# Nanobody design against a Nocardioidaceae glutathione S-transferase

The target is a glutathione S-transferase from Nocardioidaceae, or possibly one domain of it: MGEDQRVRIFHIATLADWTDAQASGAYTTSTRGVTLEEEGYLHASRADQWEGVRAAFYADVTEPLVLLEIETDLLDVPVVEERPAPDVTETFPHVYGALDPAAVVTVTPL

The starting binder is a nanobody, numbered sequentially along its chain: EVQLVESGGGLVQAGGSLRLSCVASGIPLLSLNVAWYRQPPGNERDWVATITLGLEYYADSVKGRFTVSRDNAKNTLYLQMNSLEPEDTATYYCWDKRRGIWGQGTLVTVSS

The two are predicted to dock like this:
Amino acid sequence: MGEDQRVRIFHIATLADWTDAQASGAYTTSTRGVTLEEEGYLHASRADQWEGVRAAFYADVTEPLVLLEIETDLLDVPVVEERPAPDVTETFPHVYGALDPAAVVTVTPL
Amino acid sequence: EVQLVESGGGLVQAGGSLRLSCVASGIPLLSLNVAWYRQPPGNERDWVATITLGLEYYADSVKGRFTVSRDNAKNTLYLQMNSLEPEDTATYYCWDKRRGIWGQGTLVTVSS
């Protein structure tokens, strides 16, 4: 636990994947089409990033989507800010493990 | 087995354009770790461009001239190179960071 208790991060999920995770106790989709096992972490966004990701990466998705607001103080796995490419200043939060649904404090239909 | 195969390189005059392709097999290009690099003659490989979560990132030396894109149906990453300069001469590689896999490379030569 090295993070500010009030840090919130966001993840876009299909409603189906979110529903499955509530039943199983673990959310393991890194992003559309990629599992935690394949990628090694879950992609997430800061508050100022998720709308851009929705527009850029999810515009062609027709199934229902939800926005998961995650309280990082409730996570039992590391959250690491990492660059998406060399030499850029922007970072995105990466969640290094399965997401416990109990850490999701708000679910917003998209 | 994961393979990356680049194509589209060649000889072009300064100011010209080329489009490079990187066809992946055994890996979905929805993977967020596939990027373009280049290796100028006698130099190290340098990062060129990445597309991650649909967001595009470019090395300063190529901003405004190069465009990265992908076609998920064809499992293909593209690099559109415009306003080419002699300094763009290099072997261009696509790279899967997750697995540390490089393609064979495609040579681009830009003449004055």

All structures and binding effects here are computed predictions that only experiments could confirm.

Mutant 1. T52M changes a binder CDR2 threonine that only grazes target P84. The mutant is superior to the starting design by the score and is carried forward. M52 packs against target P84 and F92, so its longer, flexible side chain probably reaches a nonpolar surface that threonine cannot cover.

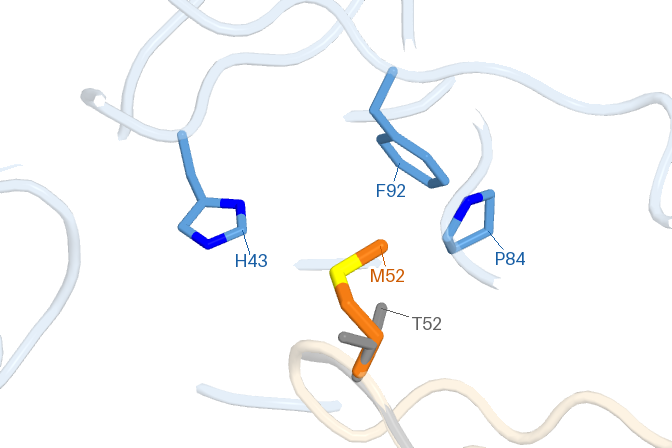
T52M is shown with the old side chain in gray, the new one in orange, and target H43, P84 and F92 in blue. Dashes in these pictures mark polar contacts in a single prediction; the discussion ignores those that don't recur across predictions.

Mutant 2. L30D+L55D replaces two binder leucines: L30 in CDR1 lies against target F57, and L55 in CDR2 against target A56 and F92. By the score, this is far inferior to the best design so far. No reliable binding pose emerges. Burying carboxylates against nonpolar residues is probably costly, though either mutation could be responsible.

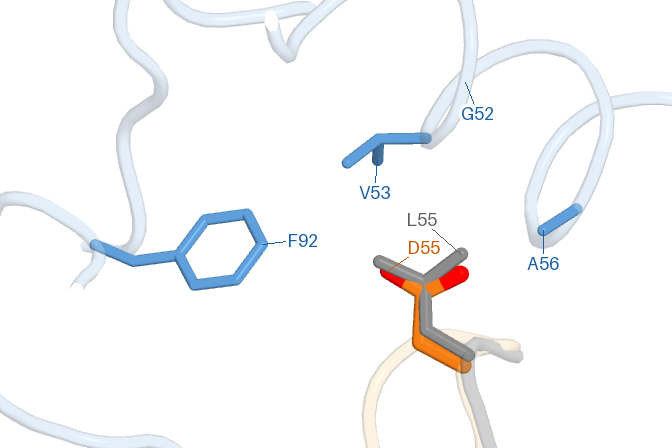
L55D is overlaid on the earlier design's pose, beside target G52, V53, A56 and F92.

Mutant 3. P28R+R98V alters CDR1 and CDR3. Binder P28 has no stable contact, while R98 hydrogen-bonds to the backbone of target E37 and E38 and rests against E38 and E39. The pair is superior by the score and becomes the best design so far. R28 forms a salt bridge with target E38 and a hydrogen bond to the G33 backbone, and V98 packs against target E39 and Y41. Binder L32 gains contacts with target V34 and E39, as binder L30 leaves target F57. The acidic patch may be better served by an arginine from CDR1, but the mutations' separate contributions are unknown.

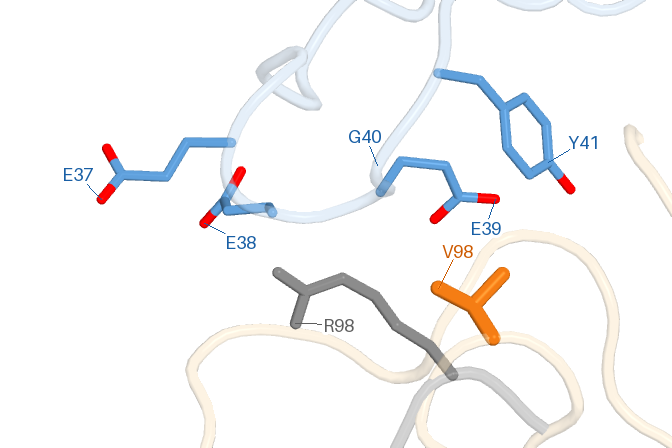
R98V is shown with the target stretch from E37 to Y41.

Mutant 4. T50Y changes the binder CDR2 threonine that sits against target A85. The score rates it far inferior. Y50 lies against target P84 instead, and binder N33 gains a hydrogen bond to target Y41, but binder L32 loses its contacts with target V34 and E39. The ring probably lacks room and shifts the binder enough to disturb CDR1.

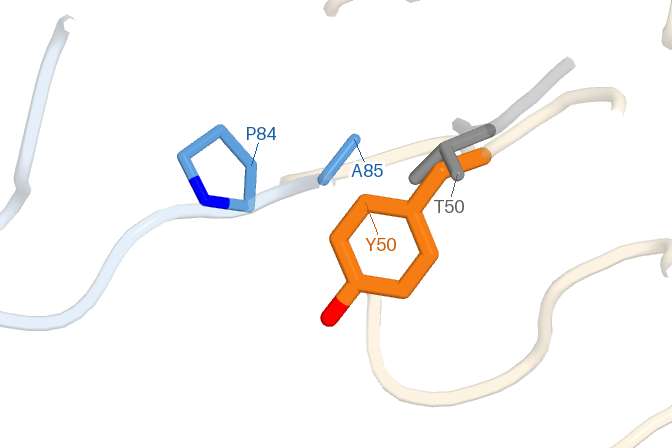
T50Y is shown next to target P84 and A85.

Mutant 5. R28V+T50Y replaces binder R28, partner of target G33 and E38, along with T50, which touches target A85. This mutant is far inferior to the best design so far by the score. The prediction yields no dependable pose. T50Y is damaging by itself, and losing the salt bridge may add to the harm.

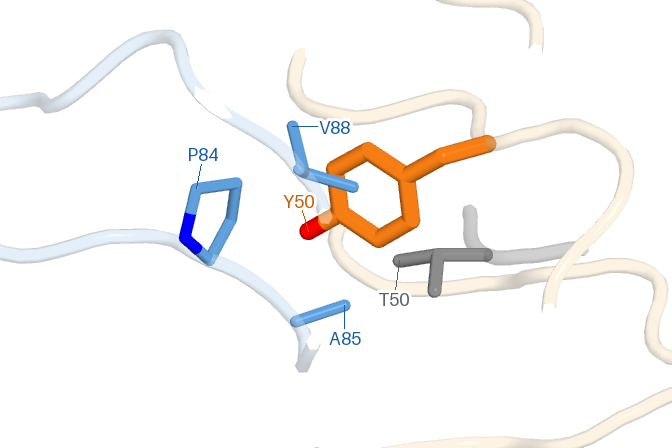
T50Y is shown with target P84, A85 and V88.

Mutant 6. L29F+L32F puts two rings into CDR1. Binder L29 barely reaches target V34, whereas L32 packs against target T31, V34, E39, H43 and F57 and has a backbone hydrogen bond to E39. The result is inferior by the score. F29 only brushes target R32. F32 meets target T31, E39, Y41 and H43 but lacks the V34 and F57 contacts and the hydrogen bond, and binder V98 loses target Y41. A rigid ring may fit this site less well than an aliphatic chain.

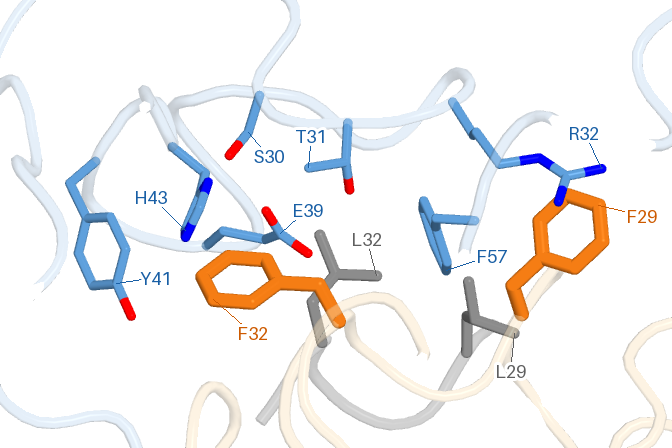
L29F+L32F is shown among target T31, R32, E39, Y41, H43 and F57.

Mutant 7. L32S+L55F shrinks binder L32, which spans target T31, V34, E39, H43 and F57, and enlarges L55, which covers target A56 and F92. By the score, the mutant is inferior. S32 makes only faint contact with target E39, while F55 adds target G52 and V53 to the leucine's partners. Binder R28, L30 and Y57 also gain packing. These gains may fail to offset the space serine leaves, although F55 could itself be unfavorable.

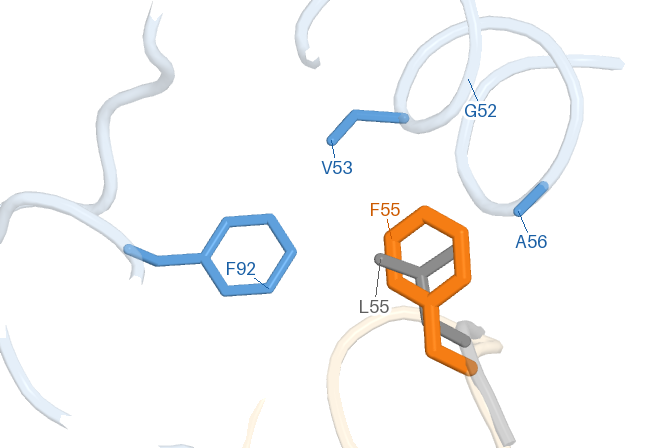
L55F is shown against target G52, V53, A56 and F92.

Mutant 8. L29R+L32E introduces charges at binder L29, which skims target V34, and L32, which touches target T31, V34, E39, H43 and F57. It is superior by the score and takes over as the best design so far. R29 packs against target V34. E32 keeps the backbone hydrogen bond to target E39 and the packing on E39 and F57, and binder framework residue W47 gains target D87. Arginine may suit this generally acidic target, but the contacts do not explain why glutamate is tolerated beside target E39.

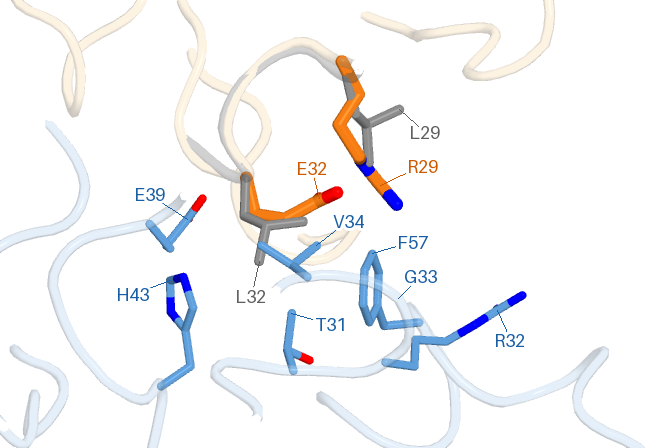
L29R+L32E is shown with target T31, V34, E39, H43 and F57.

Mutant 9. L53I+Y57R changes two CDR2 residues. Binder L53 nestles against target T31, H43 and F57, while binder Y57 lies on target P84 and V88 and hydrogen-bonds to E90. The score places this mutant far below the best design so far. It has no convincing pose. Isoleucine branches closer to the backbone than leucine, and arginine lacks tyrosine's ring, so either could spoil the fit.

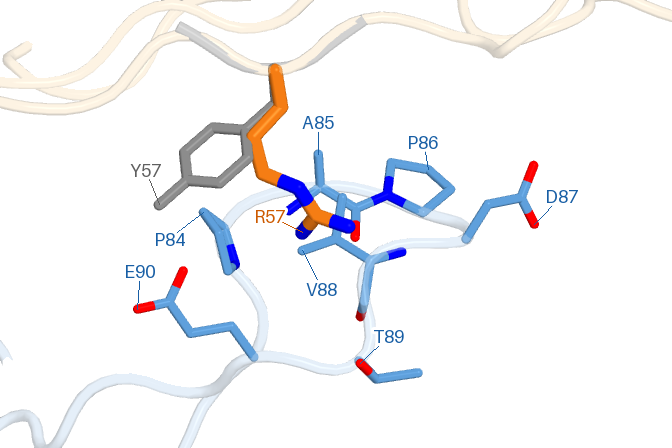
Y57R is overlaid on the earlier design's pose, along the target loop from P84 to E90.

Mutant 10. R28S+E32N shortens binder R28, which bonds to target G33 and E38, and E32, which contacts target E39 and F57. It proves inferior by the score. S28 hardly reaches target E38. N32 keeps the backbone bond to target E39, hydrogen-bonds to T31 and packs on E39 and H43, but leaves F57. Binder W47 and V98 lose target D87 and Y41, respectively. The missing salt bridge is a plausible cause, though it is not tested alone.

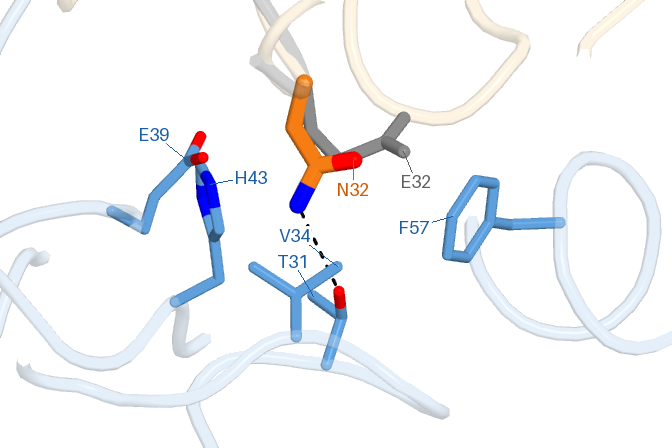
E32N is shown with target T31, V34, E39, H43 and F57.

Mutant 11. L53Y enlarges the binder leucine set against target T31, H43 and F57. This mutant is far inferior by the score. Y53 keeps those partners and adds a hydrogen bond to target E39, yet binder W47 loses target D87 and binder V98 loses target Y41. The site may prefer leucine's shape, but the contacts do not account for so large a drop.

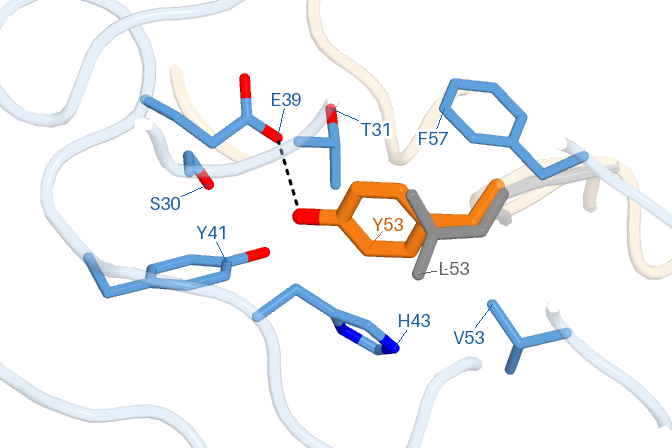
L53Y is shown among target T31, E39, H43, V53 and F57.

Mutant 12. R29F+L55A replaces binder R29, which rests on target V34, and L55, which rests on target A56 and F92. By the score, it is far inferior. F29 packs against target R32 and F57, while A55 makes no lasting contact. Binder E32 gains a hydrogen bond to target T31, and binder W47 loses target D87. Alanine is probably too short to cover the nonpolar patch.

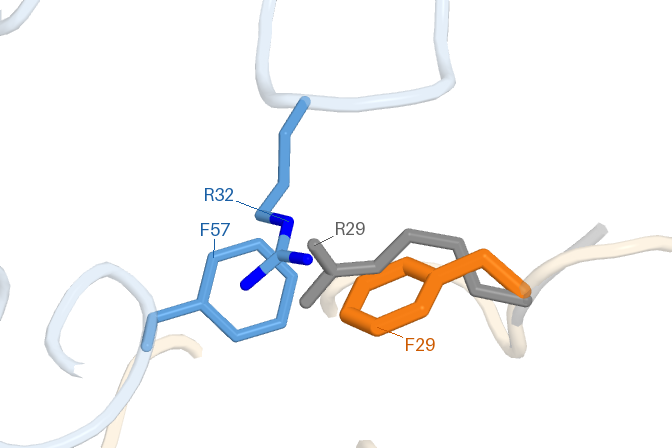
R29F is shown with target R32 and F57, with the old binder overlaid on the new pose.

Mutant 13. R29F alone replaces the binder arginine lying against target V34. The mutant is inferior by the score. F29 only grazes target G33 and V34, binder E32 gains target H43, and binder W47 loses target D87. Arginine's reach or charge seems useful here. The milder loss suggests that L55A adds to the damage in mutant 12.

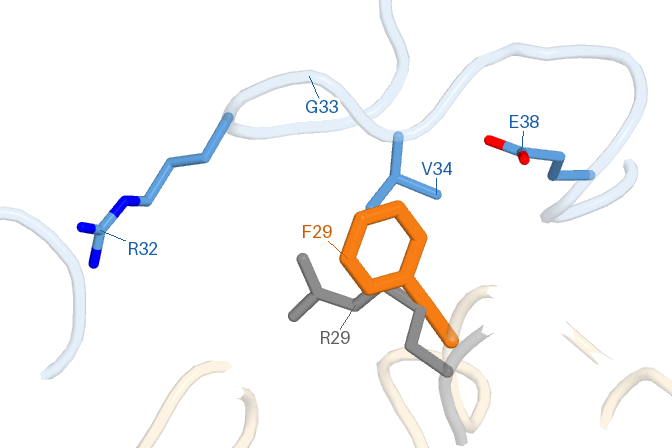
R29F is shown near target R32, G33, V34 and E38.

Mutant 14. T50S+L55S trims binder T50, which touches target A85, and L55, which touches target A56 and F92. The score ranks the pair as far inferior. No trustworthy pose is found. Both serines remove nonpolar surface, and the result fits the pattern of large losses whenever position 55 becomes small or polar.

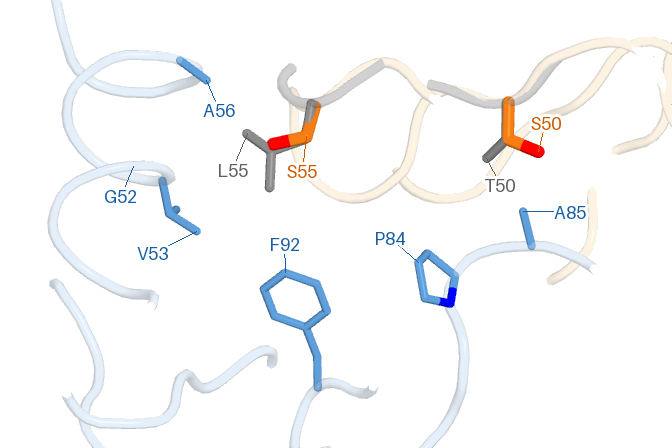
T50S+L55S is overlaid on the earlier design's pose, with target A56, P84, A85 and F92.

Mutant 15. T50V+L53W changes binder T50, beside target A85, and L53, beside target T31, H43 and F57. It is inferior by the score. V50 keeps the A85 contact. W53 retains the leucine's partners, adds target A44, V53 and F92, and hydrogen-bonds to T31. Binder W47 gains a hydrogen bond to target D87, but binder N33 loses one to the target P84 backbone. The broader contact may come with strain. Since this mutant fares less badly than L53Y, bulk alone is unlikely to explain position 53.

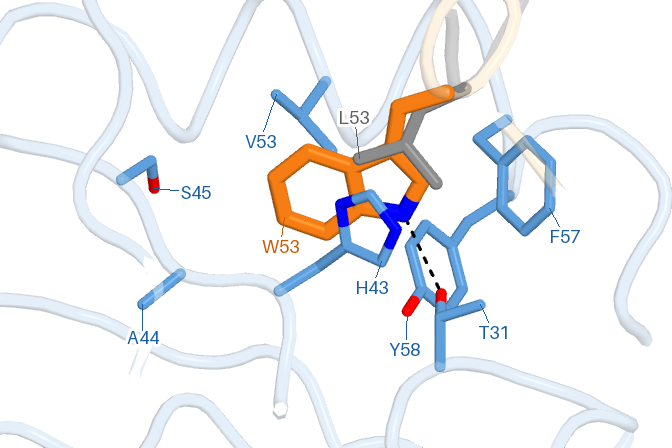
L53W is shown among target T31, H43, A44, V53 and F57.

Mutant 16. S31K lengthens a binder CDR1 serine that only just touches target E39. By the score, the mutant is far inferior. K31 hydrogen-bonds to the target E38 backbone and packs on E39, binder E32 gains target T31, and binder W47 loses target D87. Lysine forms no salt bridge despite its acidic neighbors, and the contacts leave the size of the loss unexplained.

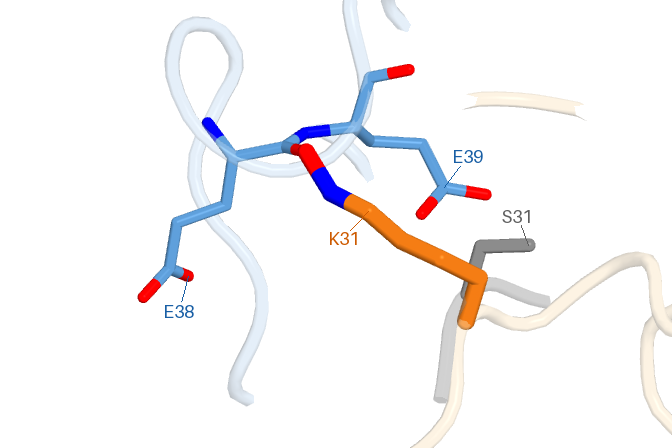
S31K is shown beside target E38 and E39.

Mutant 17. E32M+M52Y replaces binder E32, in contact with target E39 and F57, and M52, in contact with target P84 and F92. The score is about level with that of the best design so far, which stays in place. M32 keeps the glutamate's contacts and adds target T31, V34 and H43. Y52 keeps the methionine's partners and both packs against and hydrogen-bonds to target H43 and H94. Binder W47 loses target D87. Both mutations may be tolerated, or their effects may cancel.

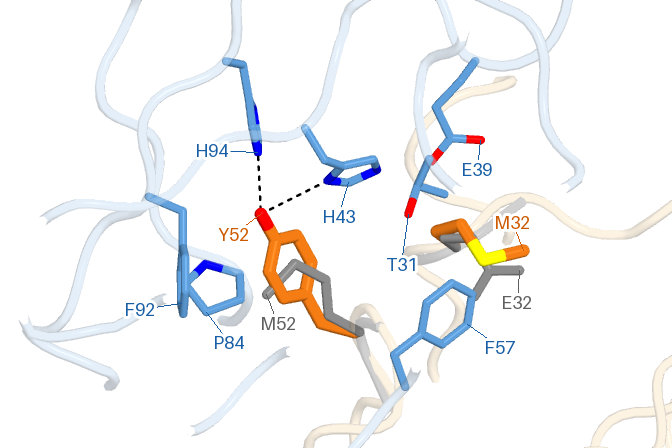
E32M+M52Y is shown with target T31, E39, H43, F57, P84, F92 and H94.

Mutant 18. R99H changes a binder CDR3 arginine that lightly touches target E38. The score is essentially unchanged, and the mutation is not kept. H99 touches E38 just as lightly, suggesting that this position contributes little.

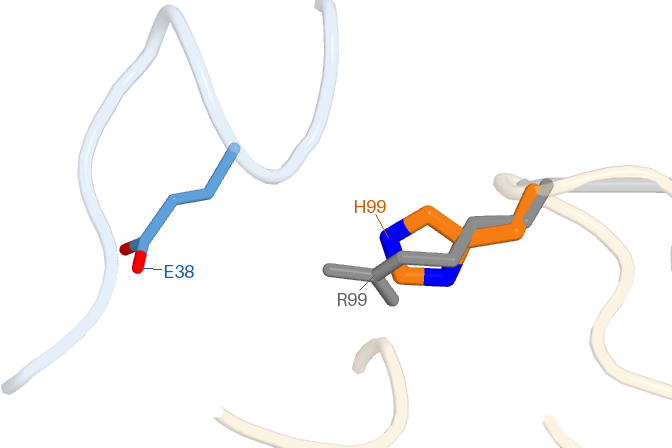
R99H is shown near target E38.

The best design overall is mutant 8, which carries P28R+L29R+L32E+T52M+R98V. It is far superior to the starting design by the score, and its interface is predicted with confidence.

Its sequence is: EVQLVESGGGLVQAGGSLRLSCVASGIRRLSENVAWYRQPPGNERDWVATIMLGLEYYADSVKGRFTVSRDNAKNTLYLQMNSLEPEDTATYYCWDKVRGIWGQGTLVTVSS

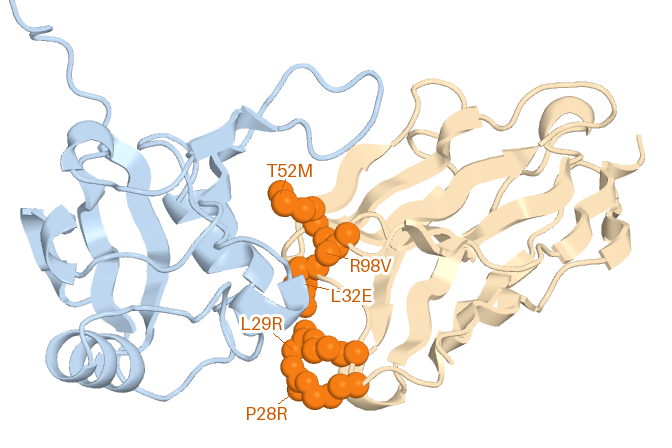
The whole final complex is shown with the target in pale blue, the binder in pale orange, and side chains that differ from the start as orange spheres.

The predictions favor a closely fitted, largely nonpolar CDR2. Binder position 50 suits a compact residue such as threonine against target A85, and position 52 a longer one such as methionine across target P84 and F92. Leucine fares best at 53, against target T31, H43 and F57, and at 55, against target A56 and F92, although 55 is only ever mutated in pairs. Binder Y57, W47, N33 and K97 engage the target loop from R83 to E90, but their individual contributions are untested.

In CDR1, the predictions favor arginine at 28, paired with target E38, arginine at 29, against target V34, and serine over lysine at 31. At 32, leucine, glutamate and methionine all reach target F57 while keeping the backbone bond to E39, which may be what that site needs. Binder V98 covers target E39 and Y41. The evidence for 28, 32 and 98 comes entirely from paired mutations.

The predictions argue against tyrosine at binder positions 50 and 53, phenylalanine at 29, lysine at 31, and probably small or polar residues at 55. Extra contacts alone are a poor guide, since several mutants add hydrogen bonds and are still predicted to bind less well.